# Antibody Fv variants against a nuclear transport factor 2 family protein

The target was a nuclear transport factor 2 family protein from Aliidiomarina.

Target sequence: MRKVLGTLFFVIAISSHAYADTPDSAGAKAAVDHFLYGASINDAQIHGAFWADDLTYTSSRGTRFGRAELMSGMQGTTPIAEDQVTTWFSAEDVELKTYGETVIVNFTLISKNTDGDVIGRHYNSGVLVFRDNRWQAVNWNATAAAN

Starting Fv, numbered sequentially along each chain: VH: QVQLQQSDAELVKPGASVKISCKASGYTSTSKEIHWAKQKPEQGLEWIGYIKLKTGGTKYNEKFKGKATLTADKSSSTAYMQLNSLTSEDSAVYFCKRSNFKHWGQGTTLTVSS VL: DIQMTQSPASLSVSVGETVTITCRASENINDYLAWYQQKQGKSPQLLVYAASSLADGVPSRFSGSGSGTQYSLKINSLQSEDFGSYYCQHYLFLPLTFGGGTRLEIK

In silico complex, binder last:
Amino acid sequence: MRKVLGTLFFVIAISSHAYADTPDSAGAKAAVDHFLYGASINDAQIHGAFWADDLTYTSSRGTRFGRAELMSGMQGTTPIAEDQVTTWFSAEDVELKTYGETVIVNFTLISKNTDGDVIGRHYNSGVLVFRDNRWQAVNWNATAAAN
Amino acid sequence: QVQLQQSDAELVKPGASVKISCKASGYTSTSKEIHWAKQKPEQGLEWIGYIKLKTGGTKYNEKFKGKATLTADKSSSTAYMQLNSLTSEDSAVYFCKRSNFKHWGQGTTLTVSS
Amino acid sequence: DIQMTQSPASLSVSVGETVTITCRASENINDYLAWYQQKQGKSPQLLVYAASSLADGVPSRFSGSGSGTQYSLKINSLQSEDFGSYYCQHYLFLPLTFGGGTRLEIK
């Protein structure tokens, strides 16, 4: 019984995907975390799966658009190998307010370099709905942290 | 305040090697990436690579593999860049910098001349 | 590798004028762009990161804009201390690459 650990790790990695599909606040949190991972590696497929078809997005630059316009800005992108990523996104101070199958999420988006230094902060506020067996964002606002 | 202090200018002959230092001070002294860049006169900047002071882990621009070797002394918070088999094309100002974009060393001028 | 094309290479202007410097990436860099100012004989100094965020202490006459593959640095009402060289740099993934630079000179 000297080489069992390697096989067990492979099974565990497969099962982590399921948490984002549960219709509760833990599932909503997992959907946000997966979205931020997708954003960090510049994966348009993961990024786009977070947005609902009826999304309204208000950017930190003061622009407003829907899913089609948002995703057109990601056309032609290729996922970045993890060892080539220079900026990692995470959520801090996450607050979830649950109203049935709707969640209002607020968090501080933290941008870190590979050194762990914070290089950007944005306040994010969004509305997630559980629809078509997944959490999807129907409203999103991002504002650069100031003051 | 974080400061990056580089070693003095070097005048060397073709075929030699040189080792340039970059000492970090005035902040957390461990576990930070030190990046290196080359700037030739009348030309732009080129990224050489980085070293993590905590682990010694490195990444290189493919263009500089075999030319540059990055090392670090964790206890003194000092990064080193060795340049080998020097030619006139290696004459440049070399900067170290932090990954946070803000903190650059003062530059080290290397002149390769016979 | 992502290639950064910066224009103009040089520009001769007077104090008080407004200047725009452009930077084009060979592929979408998703706002992972920094701008630097470099005075003769000095190290580069950060002006803008994330395409449009001003670094601490940078005067508000500087602004960054753009998206995708097209980015700009604008300097309103040039001051005498603004002359020097300007560089863009992407940091989407390794290797990091710089634009060729813009030399801003007094007319």
């Amino acid at each position: 019984m000297r080489k069992v650990l390697g096989t067990l790790f492979f099974v565990i990695a497969i099962s982590s995907h399921a948490y984002a599909d549960t219709p509760d606040s833990a599932g909503a949190k997992a959907a946000v975390d997966h979205f931020l991972y997708g954003a960090s590696i510049n994966d348009a497929q993961i990024h786009g799966a977070f947005w609902a078809d009826d999304l309204t997005y208000t950017s930190s630059r003061g622009t407003r658009f829907g899913r089609a316009e948002l995703m057109s800005g990601m056309q032609g992108t290729t996922p970045i190998a993890e060892d080539q990523v220079t900026t990692w996104f995470s959520a801090e101070d996450v607050e979830l307010k649950t109203y049935g199958e709707t969640v209002i999420v607020n968090f501080t988006l933290i941008s870190k370099n590979t050194d762990g230094d914070v290089i950007g902060r944005h306040y994010n506020s969004g509305v997630l709905v559980f629809r078509d067996n997944r959490w999807q964002a129907v409203n999103w606002n991002a504002t650069a942290a100031a003051n | 305040q974080v400061q990056l202090q580089q070693s003095d200018a070097e005048l060397v002959k073709p075929g030699a090697s040189v080792k340039i230092s970059c000492k970090a001070s005035g902040y957390t002294s461990t576990s930070k990436e030190i990046h290196w860049a080359k700037q030739k006169p009348e030309q732009g900047l080129e990224w050489i690579g980085y070293i993590k002071l905590k682990t010694g882990g490195t990444k290189y621009n493919e263009k500089f593999k075999g030319k540059a070797t990055l090392t670090a002394d964790k206890s003194s918070s000092t990064a080193y860049m060795q340049l080998n088999s020097l030619t006139s094309e290696d004459s440049a100002v070399y900067f170290c910098k932090r990954s946070n974009f803000k903190h650059w060393g003062q530059g080290t001028t290397l002149t390769v001349s016979s | 590798d992502i290639q950064m094309t910066q224009s103009p290479a040089s520009l001769s202007v007077s104090v008080g004028e407004t200047v725009t410097i452009t930077c084009r990436a060979s592929e979408n860099i998703n706002d992972y762009l920094a701008w630097y100012q470099q005075k003769q004989g000095k190290s580069p100094q950060l002006l803008v990161y994330a395409a449009s965020s001003l670094a601490d202490g940078v005067p508000s006459r500087f602004s960054g804009s753009g998206s995708g593959t097209q980015y700009s640095l604008k300097i309103n009402s040039l001051q005498s201390e603004d002359f020097g060289s300007y560089y863009c740099q992407h940091y989407l993934f390794l290797p990091l690459t710089f634009g060729g630079g813009t030399r801003l000179e007094i007319k």

All structures were computed models of the complex, and all binding outcomes were predictions drawn from them, not measurements.

## CDR-H3, CDR-L3 and CDR-L2

The VH F101T variant showed poorer predicted binding than the starting Fv. VH Phe101, in CDR-H3, had made no lasting contact with the target, and the threonine variant could not be placed with confidence. The contacts therefore did not explain the result, and the starting Fv remained the parent sequence.

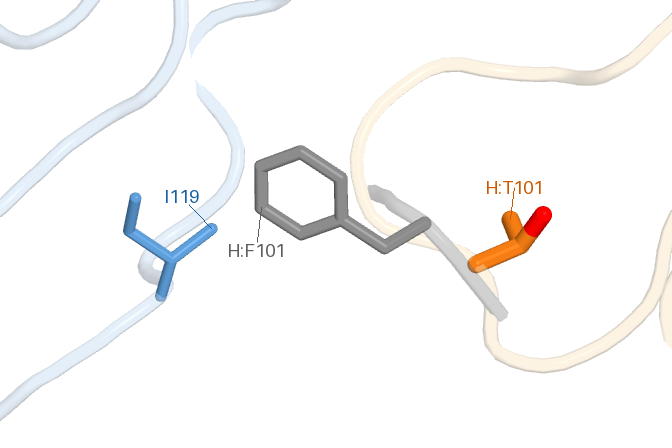
VH F101T is shown with target Ile119, with the old side chain in gray, the new one in orange and the target in blue. The close-ups each come from a single predicted structure, whose polar contacts are dashed; a bond that most other predictions lack is treated as absent in the text.

VL L94W was likely an improvement. In CDR-L3, the leucine had rested against target Thr86 and formed a backbone-to-backbone hydrogen bond with Gln84. Tryptophan gave up that bond but lay against both residues, so its broad ring may have covered this surface more fully. Elsewhere, VH Phe101 met target Ile119 and VL Ser52 met Arg61, while VH Lys59 lost its salt bridge to Asp83. The variant became the parent sequence.

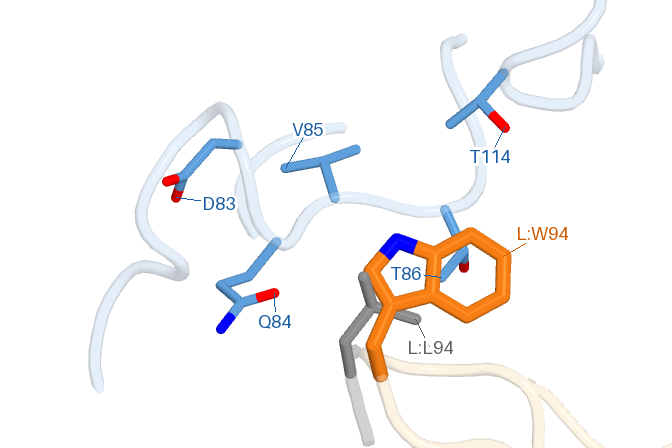
VL L94W is shown with target Asp83, Gln84, Val85, Thr86 and Thr114.

Against the target, VL A51W made for an essentially unchanged binder in the prediction. The CDR-L2 alanine had only grazed target Arg61, whereas tryptophan lay against it, but VL Ser52 lost its own contact with that arginine. VH residues 31 to 33 gained hydrogen bonds to target Asp115, and VH Lys32 lost its salt bridge to Asp117. The gains and losses may have canceled, and the change was not kept.

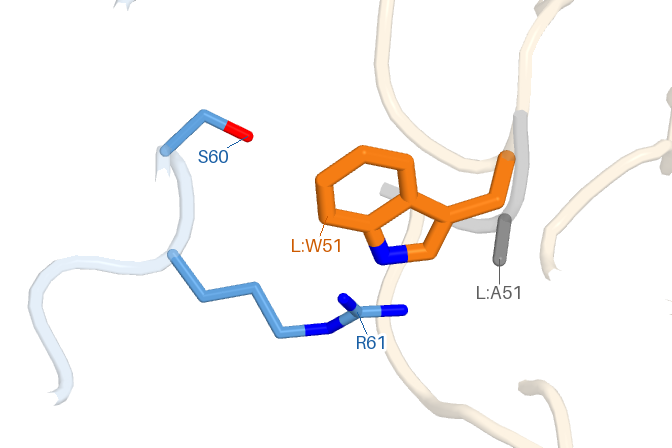
VL A51W is shown with target Ser60 and Arg61.

## CDR-L1, CDR-L3 and the VL framework

With VL N30T, predicted binding improved. Both asparagine and threonine at this CDR-L1 position hydrogen-bonded to target Asn42, and the only contact gained was a hydrogen bond from VH Lys59 to the backbone of target Asp83. The local contacts thus offered little explanation, although the shorter, branched threonine may have made the same bond with less loss of freedom. The change was carried forward.

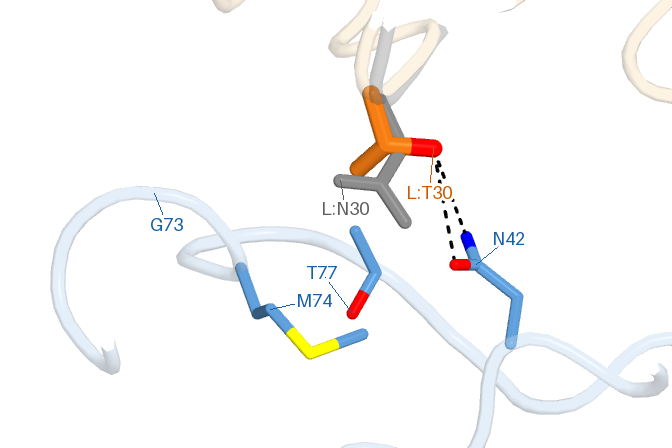
VL N30T is shown with target Asn42, Gly73, Met74 and Thr77.

The binder with VL Y49V + F93L was expected to bind more avidly than the parent sequence. The framework residue VL Tyr49 had brushed target Ile119, and valine made no persistent contact. In CDR-L3, VL Leu93 kept the contacts that phenylalanine had made with target Ile80 and Gln84, so an aromatic ring appeared unnecessary there. VH Lys32 gained a backbone hydrogen bond to target Asp115, and VL Tyr32 lost contact with Phe89. Neither change could be credited alone, and both entered the parent sequence.

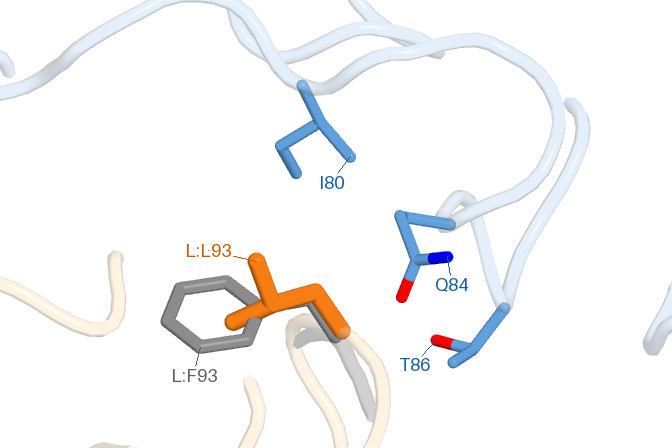
VL F93L is shown with target Ile80, Gln84 and Thr86.

The VL Y32R variant showed better predicted binding. The CDR-L1 tyrosine had leaned on target Thr87. Arginine instead lay against Phe89 and hydrogen-bonded to the backbone of Ala39 and Ser40, in a target helix. Its long side chain can pack against a ring while its tip donates hydrogen bonds to carbonyl oxygens, a combination that probably suited this site. Although VL Leu92 lost its backbone hydrogen bond to target Thr86, the variant became the parent sequence.

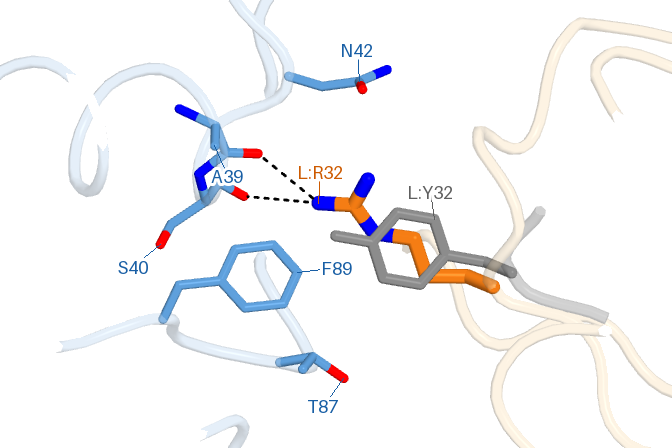
VL Y32R is shown with target Ala39, Ser40, Asn42, Thr87 and Phe89.

## CDR-H3 and the adjoining VL loops

VH F101V was likely a wash. The phenylalanine by now sat against target Ile119, which the smaller valine scarcely reached, and VH Ser99 lost its hydrogen bond to Asp115. Close packing with Ile119 therefore seemed dispensable. Valine was tolerated where the similarly shaped threonine had not been, hinting at a preference for a nonpolar residue, though the two were tested in different backgrounds. The parent sequence was retained.

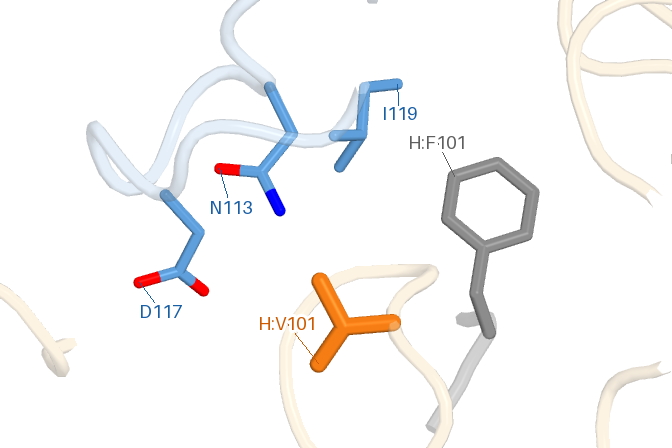
VH F101V is shown with target Asn113, Asp117 and Ile119.

Against the target, VH R98H + VL Y91D made for a far worse predicted binder. VH Arg98, in CDR-H3, had formed a salt bridge with target Asp117, which the shorter, mostly neutral histidine hardly reached. In CDR-L3, VL Asp91 kept the tyrosine's backbone hydrogen bond to target Thr86. The contact between VH Phe101 and target Ile119 disappeared, as did the salt bridge from VL Asp31 to Arg61. New contacts from VL Arg32 and Leu92 to target Asn42, and from Leu92 to Thr86, did not compensate. Removing a positive charge and adding a negative one may have been costly against this acidic surface, but the two effects could not be separated. Both changes were dropped.

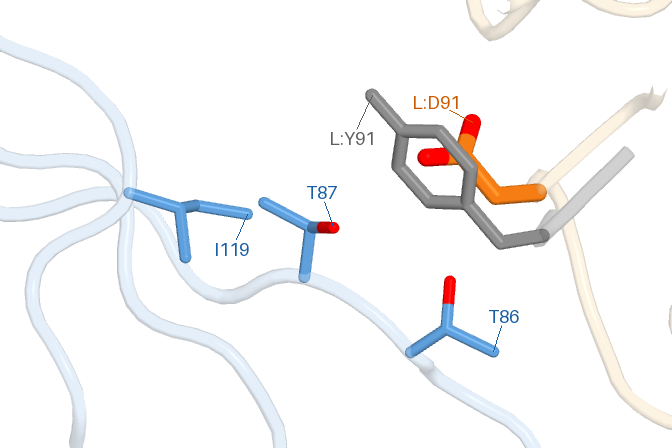
VL Y91D is shown with target Thr86, Thr87 and Ile119.

With VL T30N, predicted binding weakened. The restored asparagine hydrogen-bonded to target Asn42 as threonine had, and VL Leu92 regained its backbone hydrogen bond to Thr86. The contacts again failed to explain the difference, but threonine had now been preferred in two backgrounds, and it stayed.

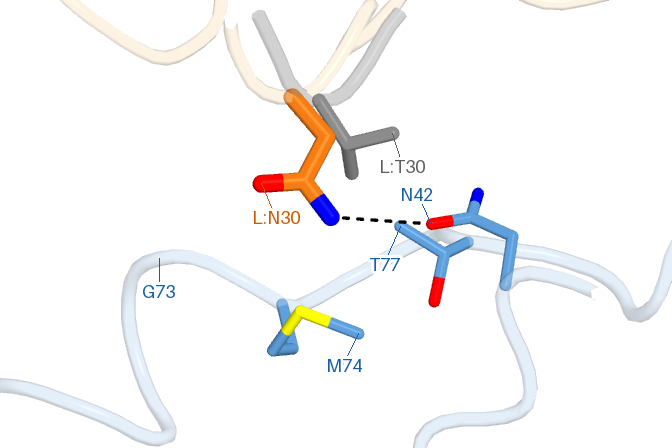
VL T30N is shown with target Asn42, Gly73, Met74 and Thr77.

## The tips of CDR-H3 and CDR-L3

The binder with VH S99P was expected to bind about as avidly as the parent sequence. The CDR-H3 serine had hydrogen-bonded to target Asn113, Asp115 and Asp117. Proline, which has no hydroxyl, made a backbone hydrogen bond to Asn113 and nestled against Asn113 and Asp115. VH Arg98 added a salt bridge to target Asp115, and VL Leu92 met Asn42. These contacts may have offset the lost bonds, and the change was not adopted.

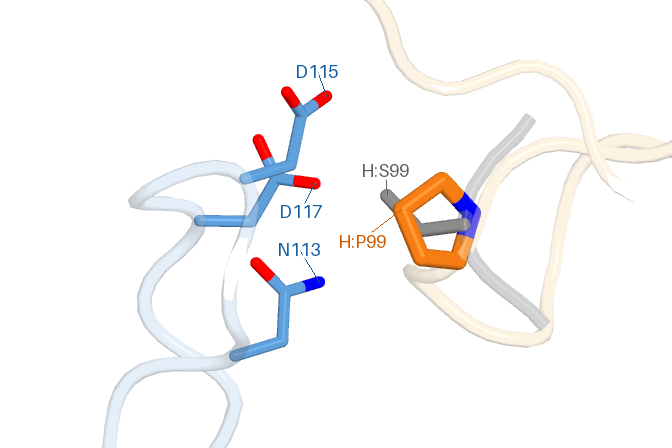
VH S99P is shown with target Asn113, Asp115 and Asp117.

The VH S99L + VL W94F variant showed roughly unchanged predicted binding. VH Leu99 replaced the serine's hydrogen bonds with packing against target Asn113 and Asp115. VL Phe94 kept the tryptophan's contact with target Thr86 but not with Gln84. VH Arg98 again bridged to target Asp115, while VH Glu33 lost its hydrogen bond to Thr114. Both changes may have been tolerated, or one may have masked the other, and neither was kept.

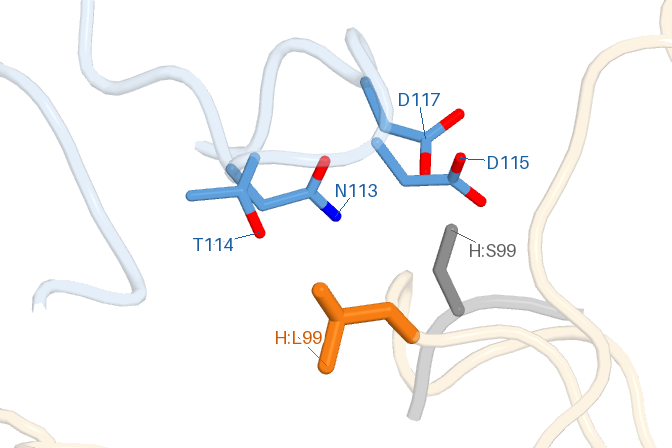
VH S99L is shown with target Asn113, Thr114, Asp115 and Asp117.

VL L93P was likely a setback. The leucine had touched both target Ile80 and Gln84, whereas proline reached only Ile80. New contacts from VL Thr30, Tyr91 and Leu92 to target Met74, Thr87 and Asn42, respectively, did not make up the difference. Proline's shorter reach or its constraint on the CDR-L3 backbone may have been responsible, and leucine was retained.

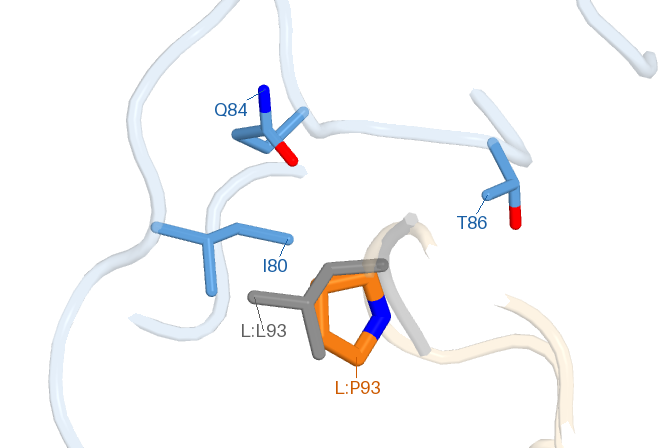
VL L93P is shown with target Ile80, Gln84 and Thr86.

Against the target, VH S99N made for a binder of about the same predicted strength. Asparagine lost the serine's bonds to target Asp115 and Asp117, but hydrogen-bonded to Thr114 and, through the backbone, to Asn113, against which it also rested. VL Leu92 gained contact with target Asn42 and a backbone bond to Thr86. VH position 99 thus appeared to accept varied chemistry, and the parent sequence stood.

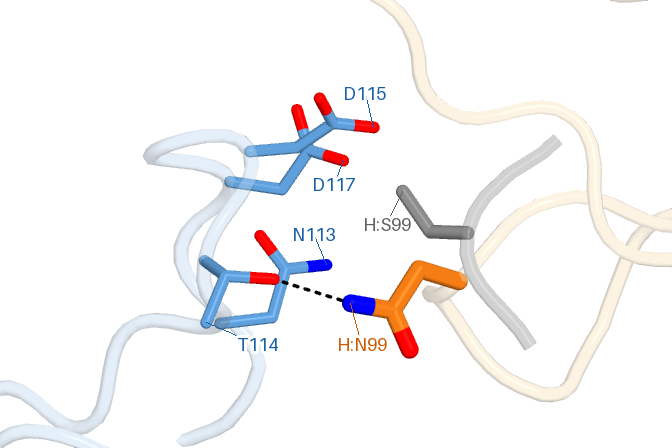
VH S99N is shown with target Asn113, Thr114, Asp115 and Asp117.

## The VL face of the interface

With VL R32W, predicted binding weakened sharply. Tryptophan preserved the contact with target Phe89 but lost the arginine's hydrogen bonds to the backbone of Ala39 and Ser40. At target Asp115, a salt bridge from VH Arg98 appeared and the hydrogen bond from VH Ser99 vanished. Together with the earlier result for tyrosine, this suggested that the site rewarded arginine's reach to the helix backbone more than aromatic packing. Arginine was kept.

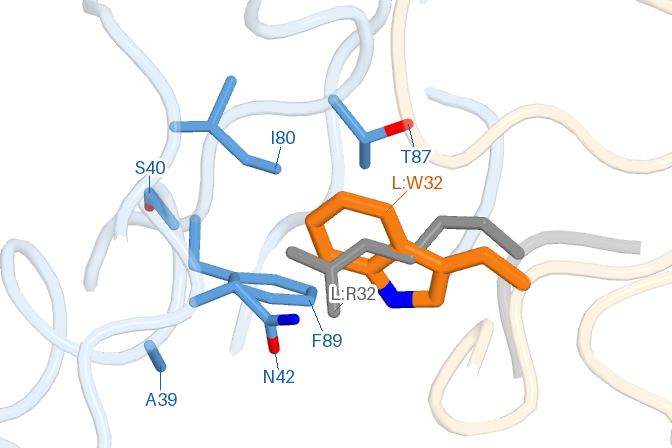
VL R32W is shown with target Ala39, Ser40, Asn42, Ile80, Thr87 and Phe89.

The binder with VL S52Y was expected to bind about as avidly as the parent sequence. The CDR-L2 serine had been in only glancing contact with target Arg61, while tyrosine both lay against it and hydrogen-bonded to it. However, the framework residue VL Gly66 lost its backbone hydrogen bond to the same arginine. As with VL A51W, one contact with Arg61 seemed to replace another, and the change was not adopted.

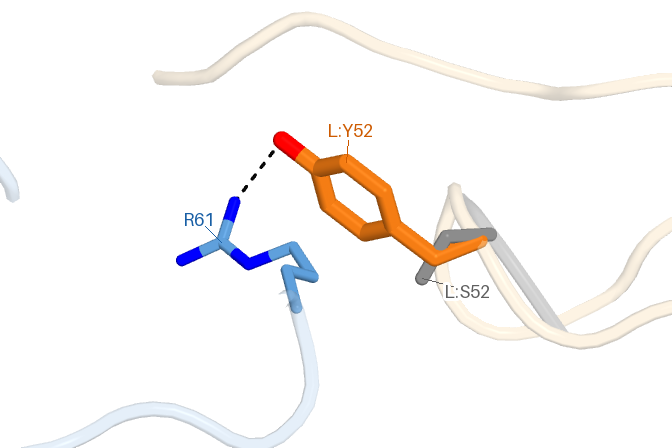
VL S52Y is shown with target Arg61.

The VL Y91R variant showed poorer predicted binding. Arginine kept the backbone hydrogen bond to target Thr86, and VL Leu92 gained one, so the contacts did not account for the decline. Both variants with a charge at this position had fared worse, so the tyrosine ring may have helped support CDR-L3. It remained in the parent sequence.

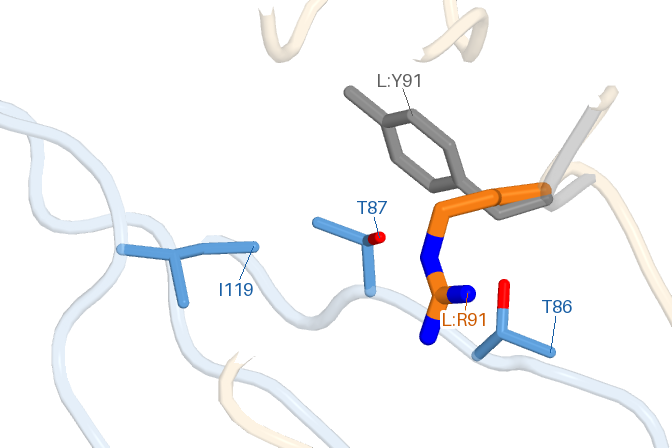
VL Y91R is shown with target Thr86, Thr87 and Ile119.

VL T30I + L93M was likely a major setback. Isoleucine, lacking threonine's hydroxyl, lost the hydrogen bond to target Asn42 and settled against Thr77. Methionine kept the leucine's contact with target Ile80 but, like proline, missed Gln84. VL Arg32 also lost its bond to the backbone of target Ser40, while VL Leu92 gained a backbone bond to Thr86. A loosened CDR-L1 and reduced CDR-L3 packing could each have contributed, and neither change was kept.

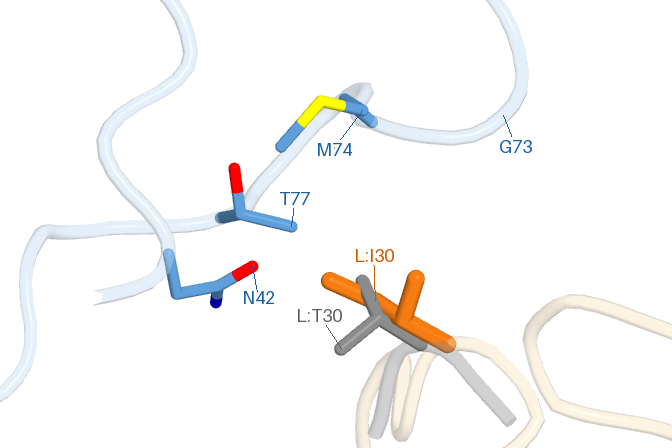
VL T30I is shown with target Asn42, Gly73, Met74 and Thr77.

## The interface as a whole

The best design carried VL N30T + Y32R + Y49V + F93L + L94W, with VH unchanged. It was predicted to bind far better than the starting Fv, and its interface was modeled with confidence.

Final Fv: VH: QVQLQQSDAELVKPGASVKISCKASGYTSTSKEIHWAKQKPEQGLEWIGYIKLKTGGTKYNEKFKGKATLTADKSSSTAYMQLNSLTSEDSAVYFCKRSNFKHWGQGTTLTVSS VL: DIQMTQSPASLSVSVGETVTITCRASENITDRLAWYQQKQGKSPQLLVVAASSLADGVPSRFSGSGSGTQYSLKINSLQSEDFGSYYCQHYLLWPLTFGGGTRLEIK

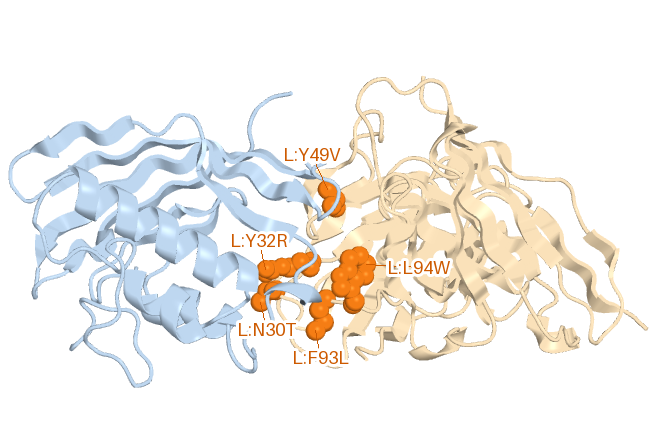
The final complex is shown with the target in pale blue, the binder in pale orange and the side chains that differ from the start as orange spheres.

In CDR-L1, the predictions favored arginine at VL 32, reaching the backbone of target Ala39 and Ser40 beside Phe89, and threonine at VL 30, bonding to Asn42. In CDR-L3, they favored tyrosine at VL 91 and hydrophobic side chains along target Ile80, Gln84 and Thr86, with leucine at VL 93 and tryptophan, or possibly phenylalanine, at VL 94.

The best model also held salt bridges from VH Arg98 to target Asp117 and from VL Asp31 to Arg61, along with hydrogen bonds from VH Ser31 and Glu33 to the Thr114–Asp115 loop and from VL Asn28 to the backbone of Gly73 and Gln75. None of these binder residues was changed on its own. VH 99 was permissive, VH 101 accepted phenylalanine or valine, and aromatic residues at VL 51 or 52 brought no predicted gain.

The predictions argued against aromatic residues at VL 32, asparagine at VL 30, a charge at VL 91, proline at VL 93 and, less certainly, threonine at VH 101. They also disfavored the paired changes that removed the salt bridge of VH Arg98 or the hydroxyl of VL Thr30.